# Designing a minibinder against the *Mesorhizobium* DUF982 domain

Arginine set the character of this site. One arginine in particular, midway along a target helix, lay within reach of several binder side chains, and more arginines flanked it, so the surface asked for negative charge. Between them ran small greasy patches that asked for something else.

The target was a DUF982 domain-containing protein from an unclassified *Mesorhizobium*; DUF marks a domain of unknown function. The binder was a 92-residue minibinder.

Target sequence: MSERTFESPVFVRAAEGLIQEIACLEDAFDFLDEWPSHRRRIIYETAKRACCRAFDGSVPLQVARDAFAGFARSVKILEDVTTAMPWMAGAKMGQTGGVAA

Starting design: SEADEEKAEERLRSFSILQGEDVELVLEDIEKAAEGGLEFSESSVRHIIEELKENHEESVADLRELGVDASEEERKFERMIEEAKERVRRLR

Here is the predicted structure of the unmutated complex.
């Protein structure tokens, strides 16, 4: 069974300010399964349900991605693309010398 | 393109169903609390309703970027939310 890759990853803030990339359904399931049970609220359940339905083929994969992003936002760990770039030293290493305009 | 429109419509419909289920779950819990086994406080229900509203607003914004008209889904969601608020008032 193949992994299902999102059209765009969701970036979340992990412990100690590290950025974690959630790029596929497996990544999303792993993250949700590790989320503490006492912090599982209604939007967590939405994300879990959407991921399960995307796995079964009942909803588009992008719906699961969006529901996961909504969960991440609701618990205040969602990082936008511009925020995620600074902690990825490789992206910054593309300064003037590495960025072909 | 027709593929982009079909994909966006499928996303909207699927997401609207999920969000409607969330509202229904909240309404069921409010109804059970009203019958006498209360774990919901008014402030807890308001917090959950706010979470649902924020998630819905972001979903609609994403779909608008794809060119999808979500006006009917927005009205439907607002009606569901108003019903939930009314049931919260009955807990008082």
């Amino acid at each position: 069974m193949s992994e299902r890759t999102f059209e765009s990853p969701v970036f979340v803030r992990a412990a100690e300010g590290l950025i974690q990339e959630i790029a596929c359904l497996e990544d999303a399931f792993d993250f949700l399964d590790e989320w503490p049970s006492h912090r599982r609220r209604i939007i967590y359940e939405t994300a879990k349900r959407a991921c399960c339905r995307a796995f079964d083929g009942s909803v588009p994969l992008q719906v699961a991605r969006d529901a996961f992003a909504g969960f991440a936002r609701s618990v205040k760990i969602l990082e936008d693309v511009t925020t995620a770039m600074p902690w990825m030293a490789g992206a910054k290493m593309g300064q003037t010398g590495g960025v072909a305009a | 393109s027709e593929a982009d429109e079909e994909k966006a419509e499928e996303r909207l419909r699927s997401f609207s169903i999920l969000q409607g289920e969330d509202v229904e779950l909240v309404l069921e819990d409010i109804e059970k609390a009203a019958e006498g086994g209360l774990e919901f406080s008014e402030s807890s229900v308001r917090h959950i309703i706010e979470e649902l509203k924020e998630n819905h607003e972001e979903s609609v914004a994403d779909l608008r970027e794809l060119g999808v008209d979500a006006s009917e889904e927005e009205r439907k969601f607002e009606r569901m939310i108003e019903e939930a608020k009314e049931r919260v008032r009955r807990l008082r």

The central arginine was target Arg49. In the starting design, binder helix 1 met it with Glu21, Asp22 and the backbone of Leu18. Binder helix 2 lay over target Ile42 and Ile43, with Glu51 reaching target Arg41.

Structures and effects alike were computed, not measured: each effect below rests on how a structure prediction model scored the interface. Whether any of these designs binds is unknown. Each step changed the running best, which at first was the starting design.

## 1. p.Ile48Trp and p.Glu51Arg

Together, these helix 2 changes were predicted to be strongly deleterious, and the running best stayed as it was. Binder Ile48 had packed against target Ile42, while Glu51 had paired with target Arg41 and rested on Ile43. The new side chains could not be placed reliably. Arginine at 51 probably set positive charge against positive charge, though the pair was not separated.

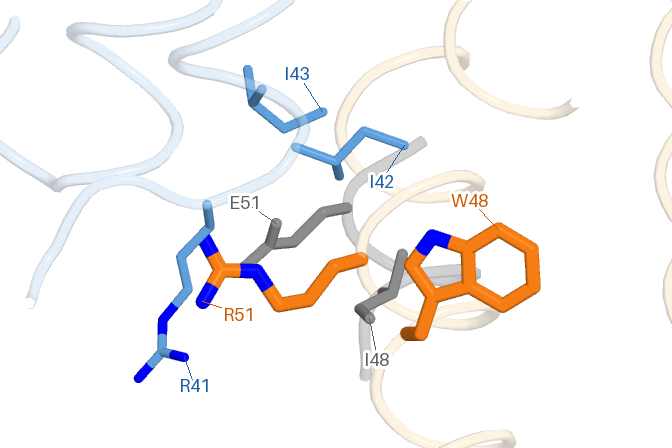
Close-up of p.Ile48Trp and p.Glu51Arg with target Arg41, Ile42 and Ile43; the old side chains are gray, the new ones orange and the target's residues blue. Throughout, dashed lines are the polar contacts of just the one model drawn; only those that persist from model to model count as bonds in the text.

## 2. p.His47Phe

Predicted binding was weaker with this change, so the running best was kept. Binder His47, on helix 2, had only grazed target Arg41, and the model gave no dependable position for the phenylalanine. A plausible reason is the loss of a polar side chain beside a charged one, but so slight a contact explained little.

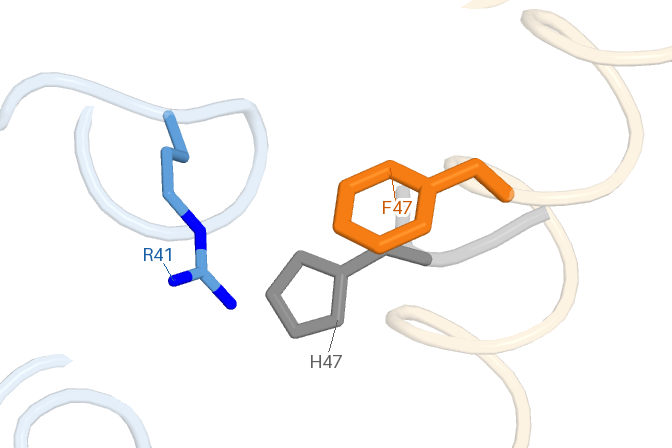
Close-up of p.His47Phe with target Arg41.

## 3. p.Asn55Gln

This single change was expected to hurt badly, and it was not carried forward. Binder Asn55 sat on helix 2 against target Ile43. Glutamine offers the same amide on a longer side chain, so the extra length may have been the problem. Its own contacts could not be read, because the predicted pose was uncertain.

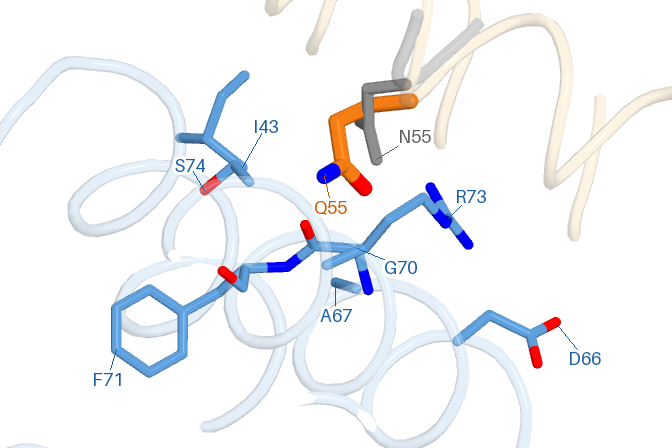
Close-up of p.Asn55Gln, laid onto the earlier design's pose, with target Ile43, Gly70 and Arg73 among the residues drawn.

## 4. p.Glu10Phe and p.Glu51Asn

The predicted effect of this pair was strongly negative, leaving the running best in place. Binder Glu10, on helix 1, had packed on target Pro60; Glu51 had held its salt bridge to target Arg41. Both changes removed a negative charge, which probably suited this arginine-rich surface poorly. Neither could be blamed alone, and the new contacts were unresolved.

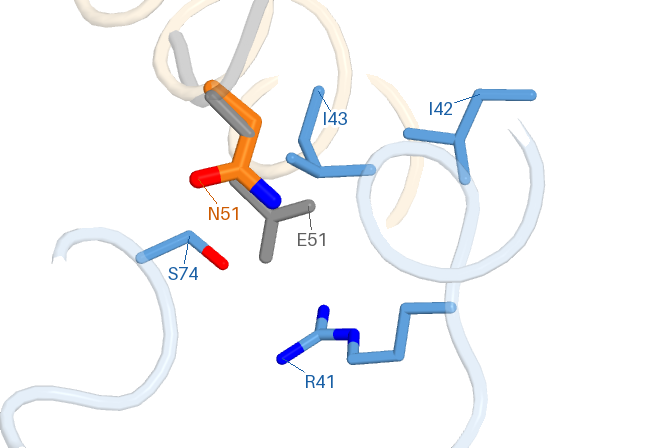
Close-up of p.Glu51Asn, laid onto the earlier design's pose, with target Arg41, Ile42 and Ile43 among the residues drawn.

## 5. p.Glu51Val

Made alone, this change was predicted to destabilize the complex severely, and the running best did not move. Binder Glu51 had both paired with target Arg41 and packed on Ile43. Valine is greasy and uncharged, so it could not have kept the salt bridge, the likeliest reason for the loss. Where the valine itself would settle remained unclear.

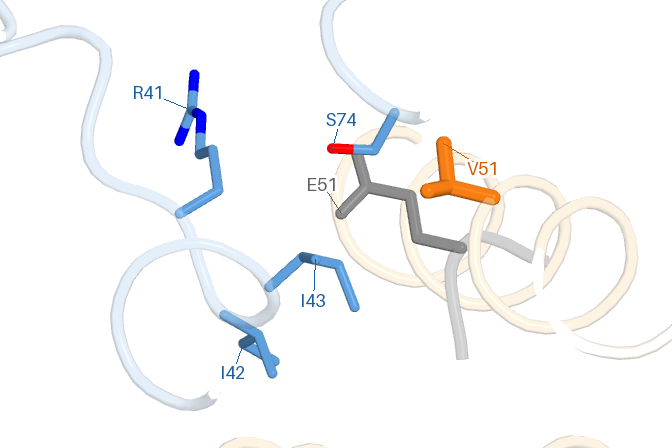
Close-up of p.Glu51Val with target Arg41, Ile42 and Ile43 among the residues drawn.

## 6. p.Glu51Ser and p.Glu58Gln

These two helix 2 changes were together expected to hurt a great deal, and the earlier design was retained. Binder Glu51 had paired with target Arg41, and Glu58 had packed on target Arg73. Each change took a negative charge away from an arginine, a reasonable explanation for the pair but not proof against either one. The prediction left the replacements without a trustworthy position.

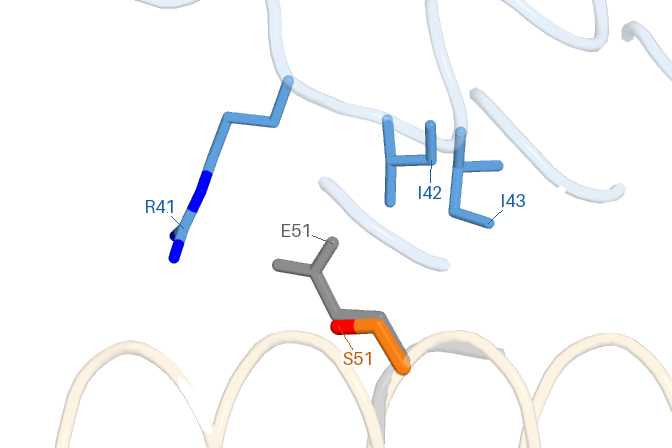
Close-up of p.Glu51Ser, laid onto the earlier design's pose, with target Arg41, Ile42 and Ile43.

## 7. p.Leu18Ala and p.Glu51Asp

Predicted binding was much weaker with this pair, and the running best stood. Binder Leu18, on helix 1, had packed on target Arg49, Ala50 and Arg53, its backbone also hydrogen-bonding to Arg49. Aspartate kept the charge of Glu51, but both new side chains were shorter, so lost reach may have mattered. The contributions could not be split, and no reliable new contacts emerged.

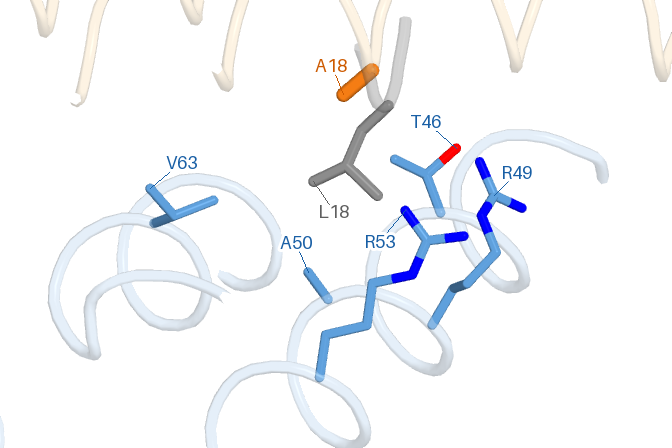
Close-up of p.Leu18Ala, laid onto the earlier design's pose, with target Arg49, Ala50 and Arg53 among the residues drawn.

## 8. p.Leu18Phe

On its own, this change was predicted to be highly deleterious and was set aside. It replaced the same binder leucine, packed among target Arg49, Ala50 and Arg53, with a bulkier aromatic ring. The space there may have been too tight for it, but the phenylalanine's placement was too uncertain to confirm that.

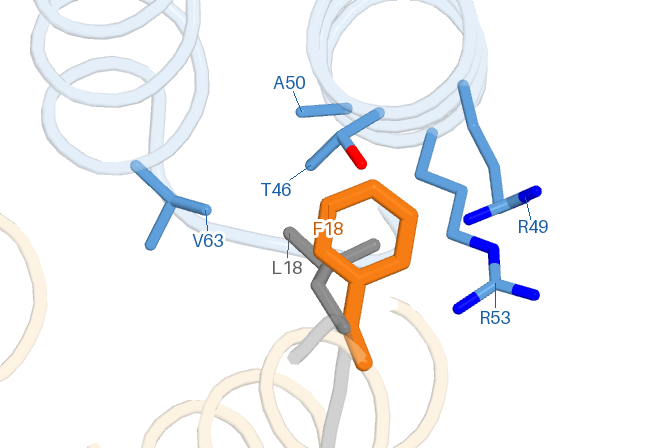
Close-up of p.Leu18Phe with target Arg49, Ala50 and Arg53 among the residues drawn.

## 9. p.Glu21Arg and p.Asp22Asn

The pair was predicted to destabilize the complex strongly, so neither change was carried forward. On helix 1, binder Glu21 had bridged target Arg49 and Arg53, while Asp22 had paired with Arg49 and hydrogen-bonded to Thr46. Arginine at 21 probably brought repulsion where there had been attraction. The separate effect of asparagine stayed unknown, as did the new contacts.

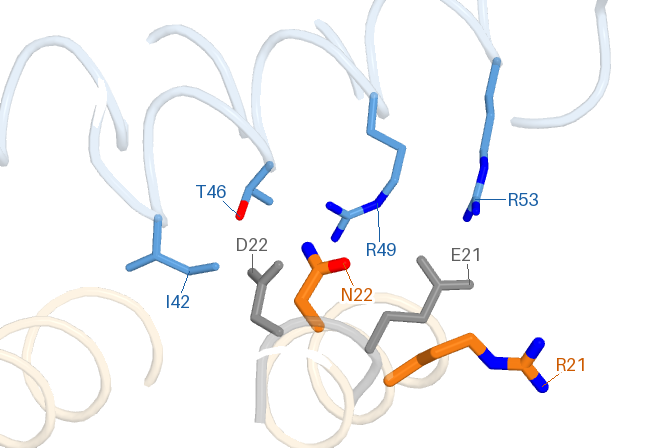
Close-up of p.Glu21Arg and p.Asp22Asn, laid onto the earlier design's pose, with target Thr46, Arg49 and Arg53 among the residues drawn.

## 10. p.Phe15Tyr and p.Glu51Tyr

Together, these changes were expected to hurt, though not among the most severely, and the running best was unchanged. Binder Phe15, on helix 1, had packed on target Val63, Asp66 and Ala67; Glu51 had paired with Arg41. Tyrosine at 51 lacked the negative charge for that pairing, a likely contributor. The phenylalanine's share could not be isolated, nor could either tyrosine be placed with confidence.

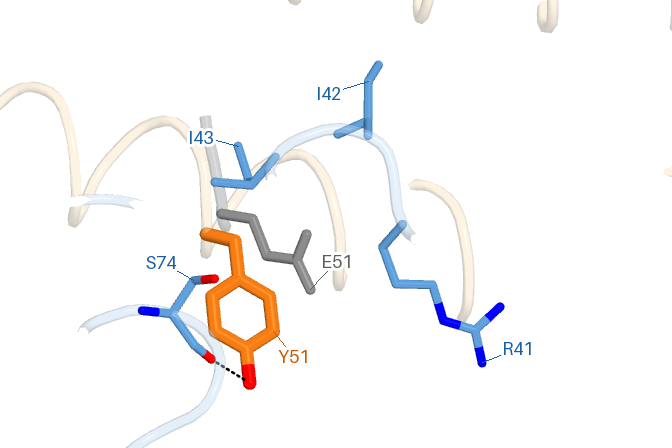
Close-up of p.Glu51Tyr with target Arg41, Ile42 and Ile43 among the residues drawn.

## 11. p.Leu27Val and p.Asn55Ala

The predicted effect was strongly negative for this pair, and the previous design remained the one to build on. Binder Leu27, on helix 1, had no steady contact with the target, whereas Asn55 had packed on target Ile43. Alanine was smaller and lacked the polar amide, which may explain the loss, but the changes had come together and their new contacts were unclear.

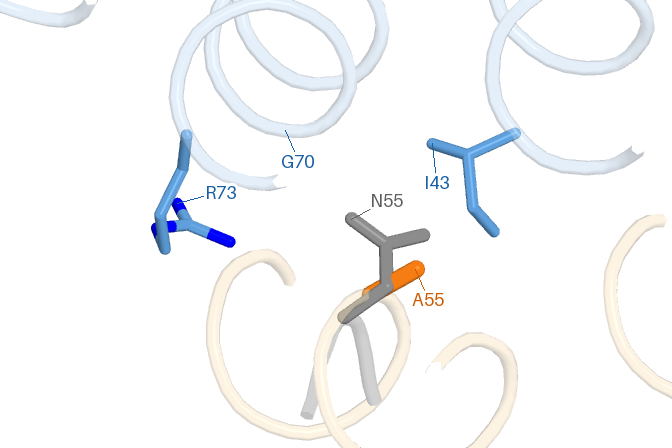
Close-up of p.Asn55Ala, laid onto the earlier design's pose, with target Ile43, Gly70 and Arg73.

## 12. p.Leu52Trp

This change alone was predicted to be severely deleterious, and the running best was kept. Binder Leu52, on helix 2, had packed on target Ile42, one greasy side chain against another. Tryptophan is greasy too but far larger, so its bulk was the likelier difficulty. The model did not settle on a pose that showed where it would go.

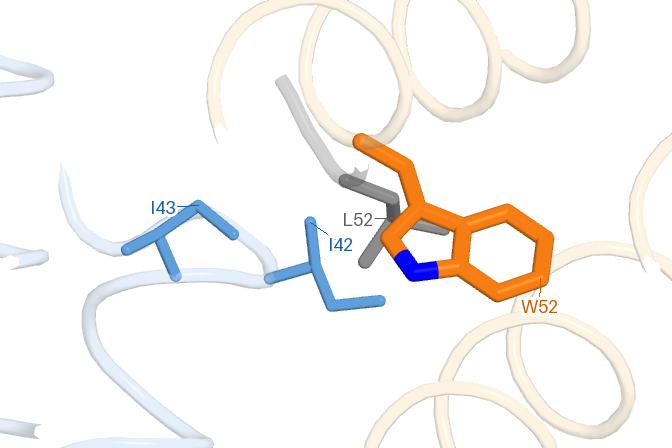
Close-up of p.Leu52Trp with target Ile42 and Ile43.

## 13. p.Asp4Arg and p.Ile48Gln

Together, these changes were predicted to stabilize the complex greatly, and this design became the running best. Binder residue 4, on helix 1, had no steady target contact before or after. Gln48, on helix 2, still packed on target Ile42, as Ile48 had, while binder Lys7 lost its salt bridge with target Glu7. These contacts did not explain so large a gain, and the credit could not be divided.

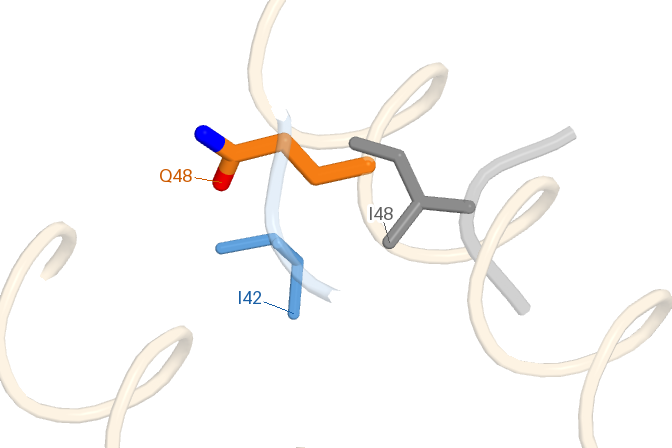
Close-up of p.Ile48Gln with target Ile42.

## 14. p.Asp22Ser

Predicted binding was far stronger with this single change, which was carried forward as the new running best. Binder Ser22, on helix 1, still packed on target Thr46 but gave up the aspartate's hydrogen bond to it. The whole pose shifted: binder Lys7 now paired with target Asp80, and Glu10 with target Arg65. Those two new opposite-charge pairs probably outweighed the local loss.

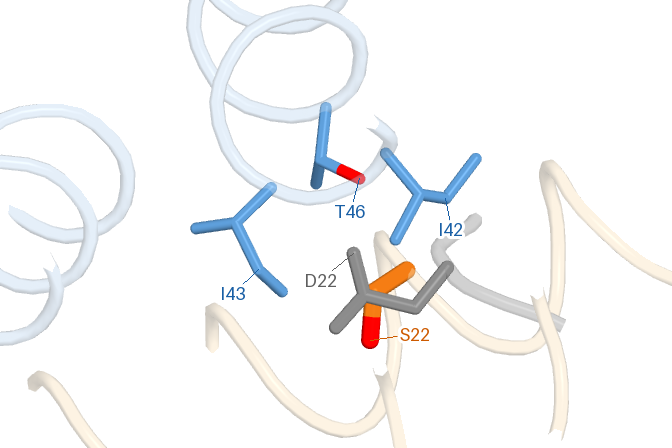
Close-up of p.Asp22Ser with target Ile42, Ile43 and Thr46.

## 15. p.Ile17Glu and p.Leu25Met

The pair was predicted to be neutral, so the running best was not replaced. On helix 1, binder Ile17 lost its packing on target Val63 and Asp66, while Met25 kept only Arg49 of the Ile42, Glu45 and Arg49 that Leu25 had touched. The pose shifted again. The Lys7 and Glu10 salt bridges disappeared, but binder Arg11 gained pairings with target Glu7 and Asp66, perhaps balancing the account.

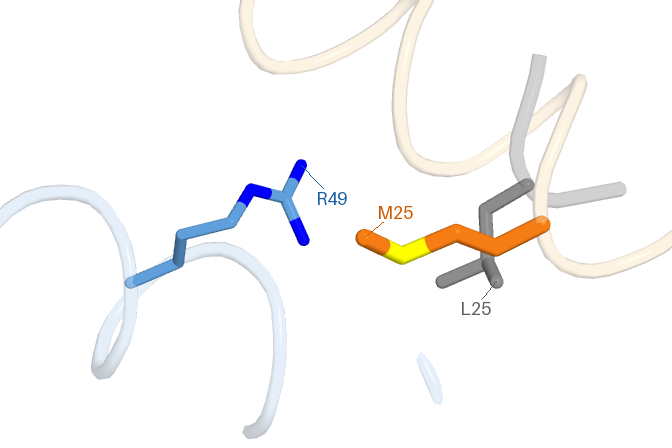
Close-up of p.Leu25Met, with the old binder laid onto the new pose, and target Arg49.

## 16. p.Lys7Glu and p.Glu51Leu

This pair was expected to hurt severely, and the running best survived. Binder Lys7 had paired with target Asp80; Glu7 made no steady contact. Glu51 had paired with target Arg41 and hydrogen-bonded to the backbone of Ile42, whereas Leu51 only packed on Ile42. Losing both charge pairs was a likely cause, although the pose also shifted and broke binder Glu10's link to target Arg65.

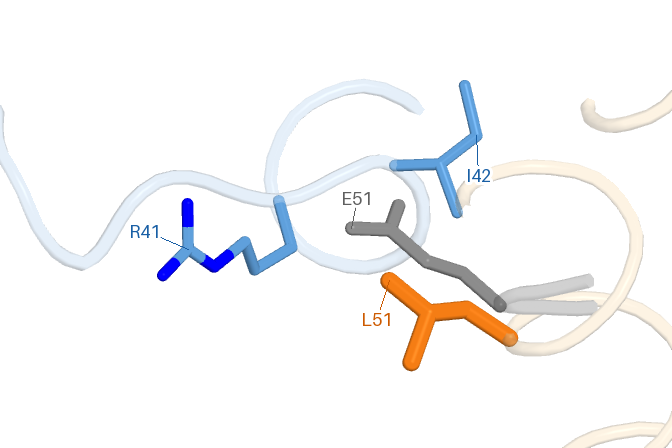
Close-up of p.Glu51Leu with target Arg41 and Ile42.

## 17. p.Leu27Val

Alone, this change was predicted to be neutral, and the running best was left as it stood. Position 27 of the binder, on helix 1, had no steady target contact with either side chain. Exchanging one greasy residue for a slightly smaller one there probably altered little that the target could feel.

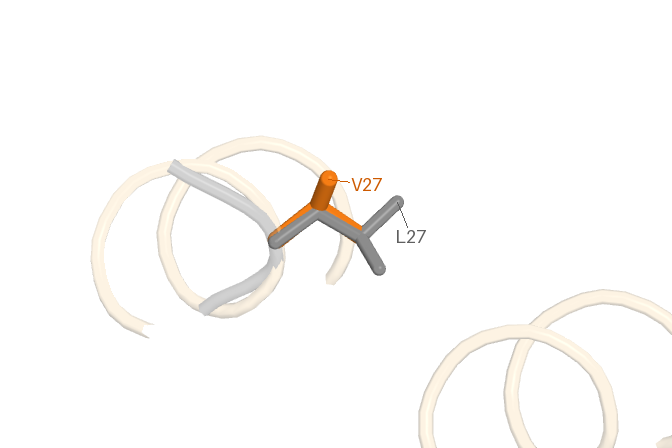
Close-up of p.Leu27Val, where no target residue was close enough to be drawn.

## 18. p.Glu10Gly and p.Ser59Leu

Together, these changes were predicted to be strongly deleterious, and neither was adopted. Binder Glu10, on helix 1, had paired with target Arg65; glycine, with no side chain, left that arginine unanswered. On helix 2, Ser59 had hydrogen-bonded to target Arg73, while Leu59 merely packed on it. The loss of polar partners for two arginines was a plausible cause, with the shares unresolved.

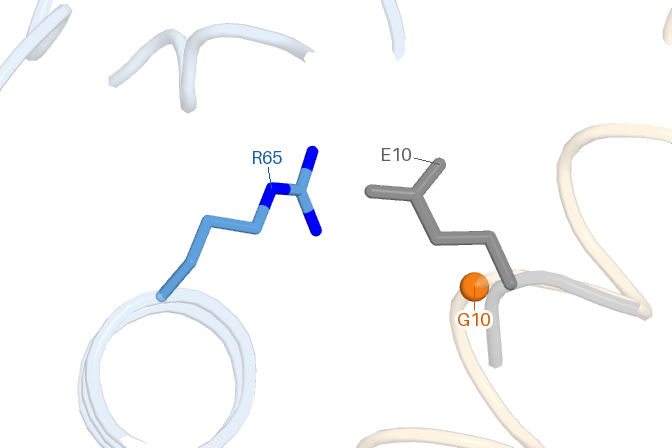
Close-up of p.Glu10Gly with target Arg65.

## 19. p.Arg11Lys and p.Glu51Gln

Predicted binding was weaker with this pair, so the running best held. Binder Arg11, on helix 1, had packed on target Leu78; Lys11 paired with target Asp66 but sat near the like-charged Arg65. Gln51 still packed on target Arg41 and Ile42, yet lost the salt bridge and the hydrogen bond to the Ile42 backbone. The missing charge at 51 probably contributed, amid a shifted pose that also lost the Lys7 and Glu10 salt bridges.

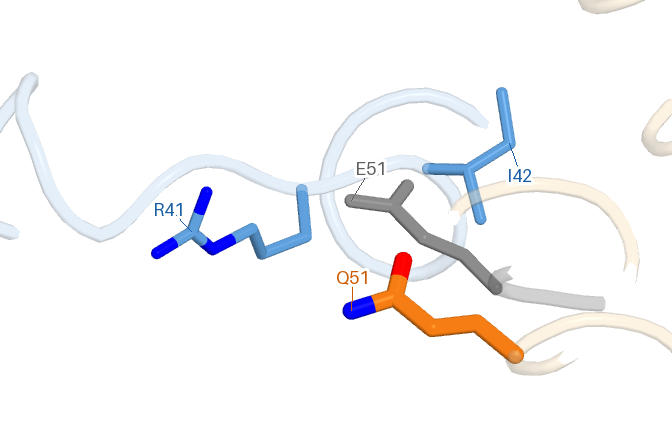
Close-up of p.Glu51Gln with target Arg41 and Ile42.

## The overall best

The best design was the one reached at step 14, carrying p.Asp4Arg, p.Ile48Gln and p.Asp22Ser. Its predicted binding was far stronger than that of the starting design, with a confident predicted interface.

Final design: SEAREEKAEERLRSFSILQGESVELVLEDIEKAAEGGLEFSESSVRHQIEELKENHEESVADLRELGVDASEEERKFERMIEEAKERVRRLR

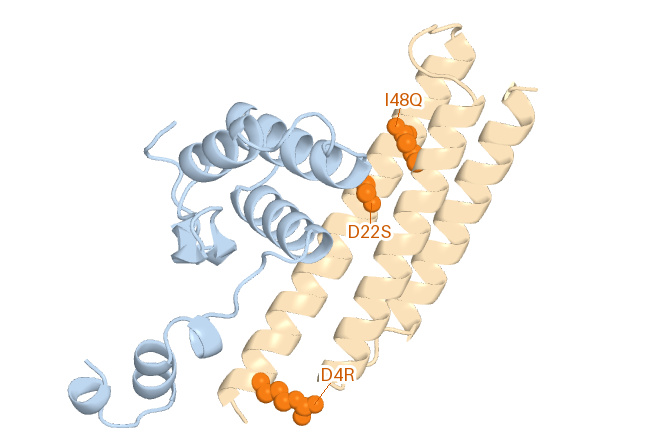
The whole final complex, with the target in pale blue, the binder in pale orange and the side chains that differ from the start as orange spheres.

## What this target wanted from a binder

The predictions favored acidic side chains facing the target's arginines. Binder Glu51 was the clearest case: it answered Arg41, and no design that replaced it improved. Only valine was tested there alone, so the other losses, including that with the shorter aspartate, kept some doubt. Glu21 and Glu24 bridged Arg49 and Arg53 in the final model, and Glu58 and Asp62 served Arg73. Reversing the charge at 21 was best avoided, though it was tried only alongside another change.

At the other end of helix 1, the final model paired Lys7 with target Asp80 and Glu10 with target Arg65. Keeping those charges looked sensible, but every change at either position came with a partner.

The greasy patches favored fit over bulk. Leucine was preferred to phenylalanine at 18 and to tryptophan at 52, and asparagine to the longer glutamine at 55. Alanine at 18 or 55 also appeared only in losing pairs. Greasiness was not needed everywhere: glutamine at 48 still packed on target Ile42 in a much improved design, though p.Asp4Arg shared the credit.

Serine at 22 had the strongest single-change support, showing that an acid near an arginine was not always the better choice. Position 27 tolerated valine, and 17 and 25 tolerated their joint change, so the predictions gave little reason to look there first for gains.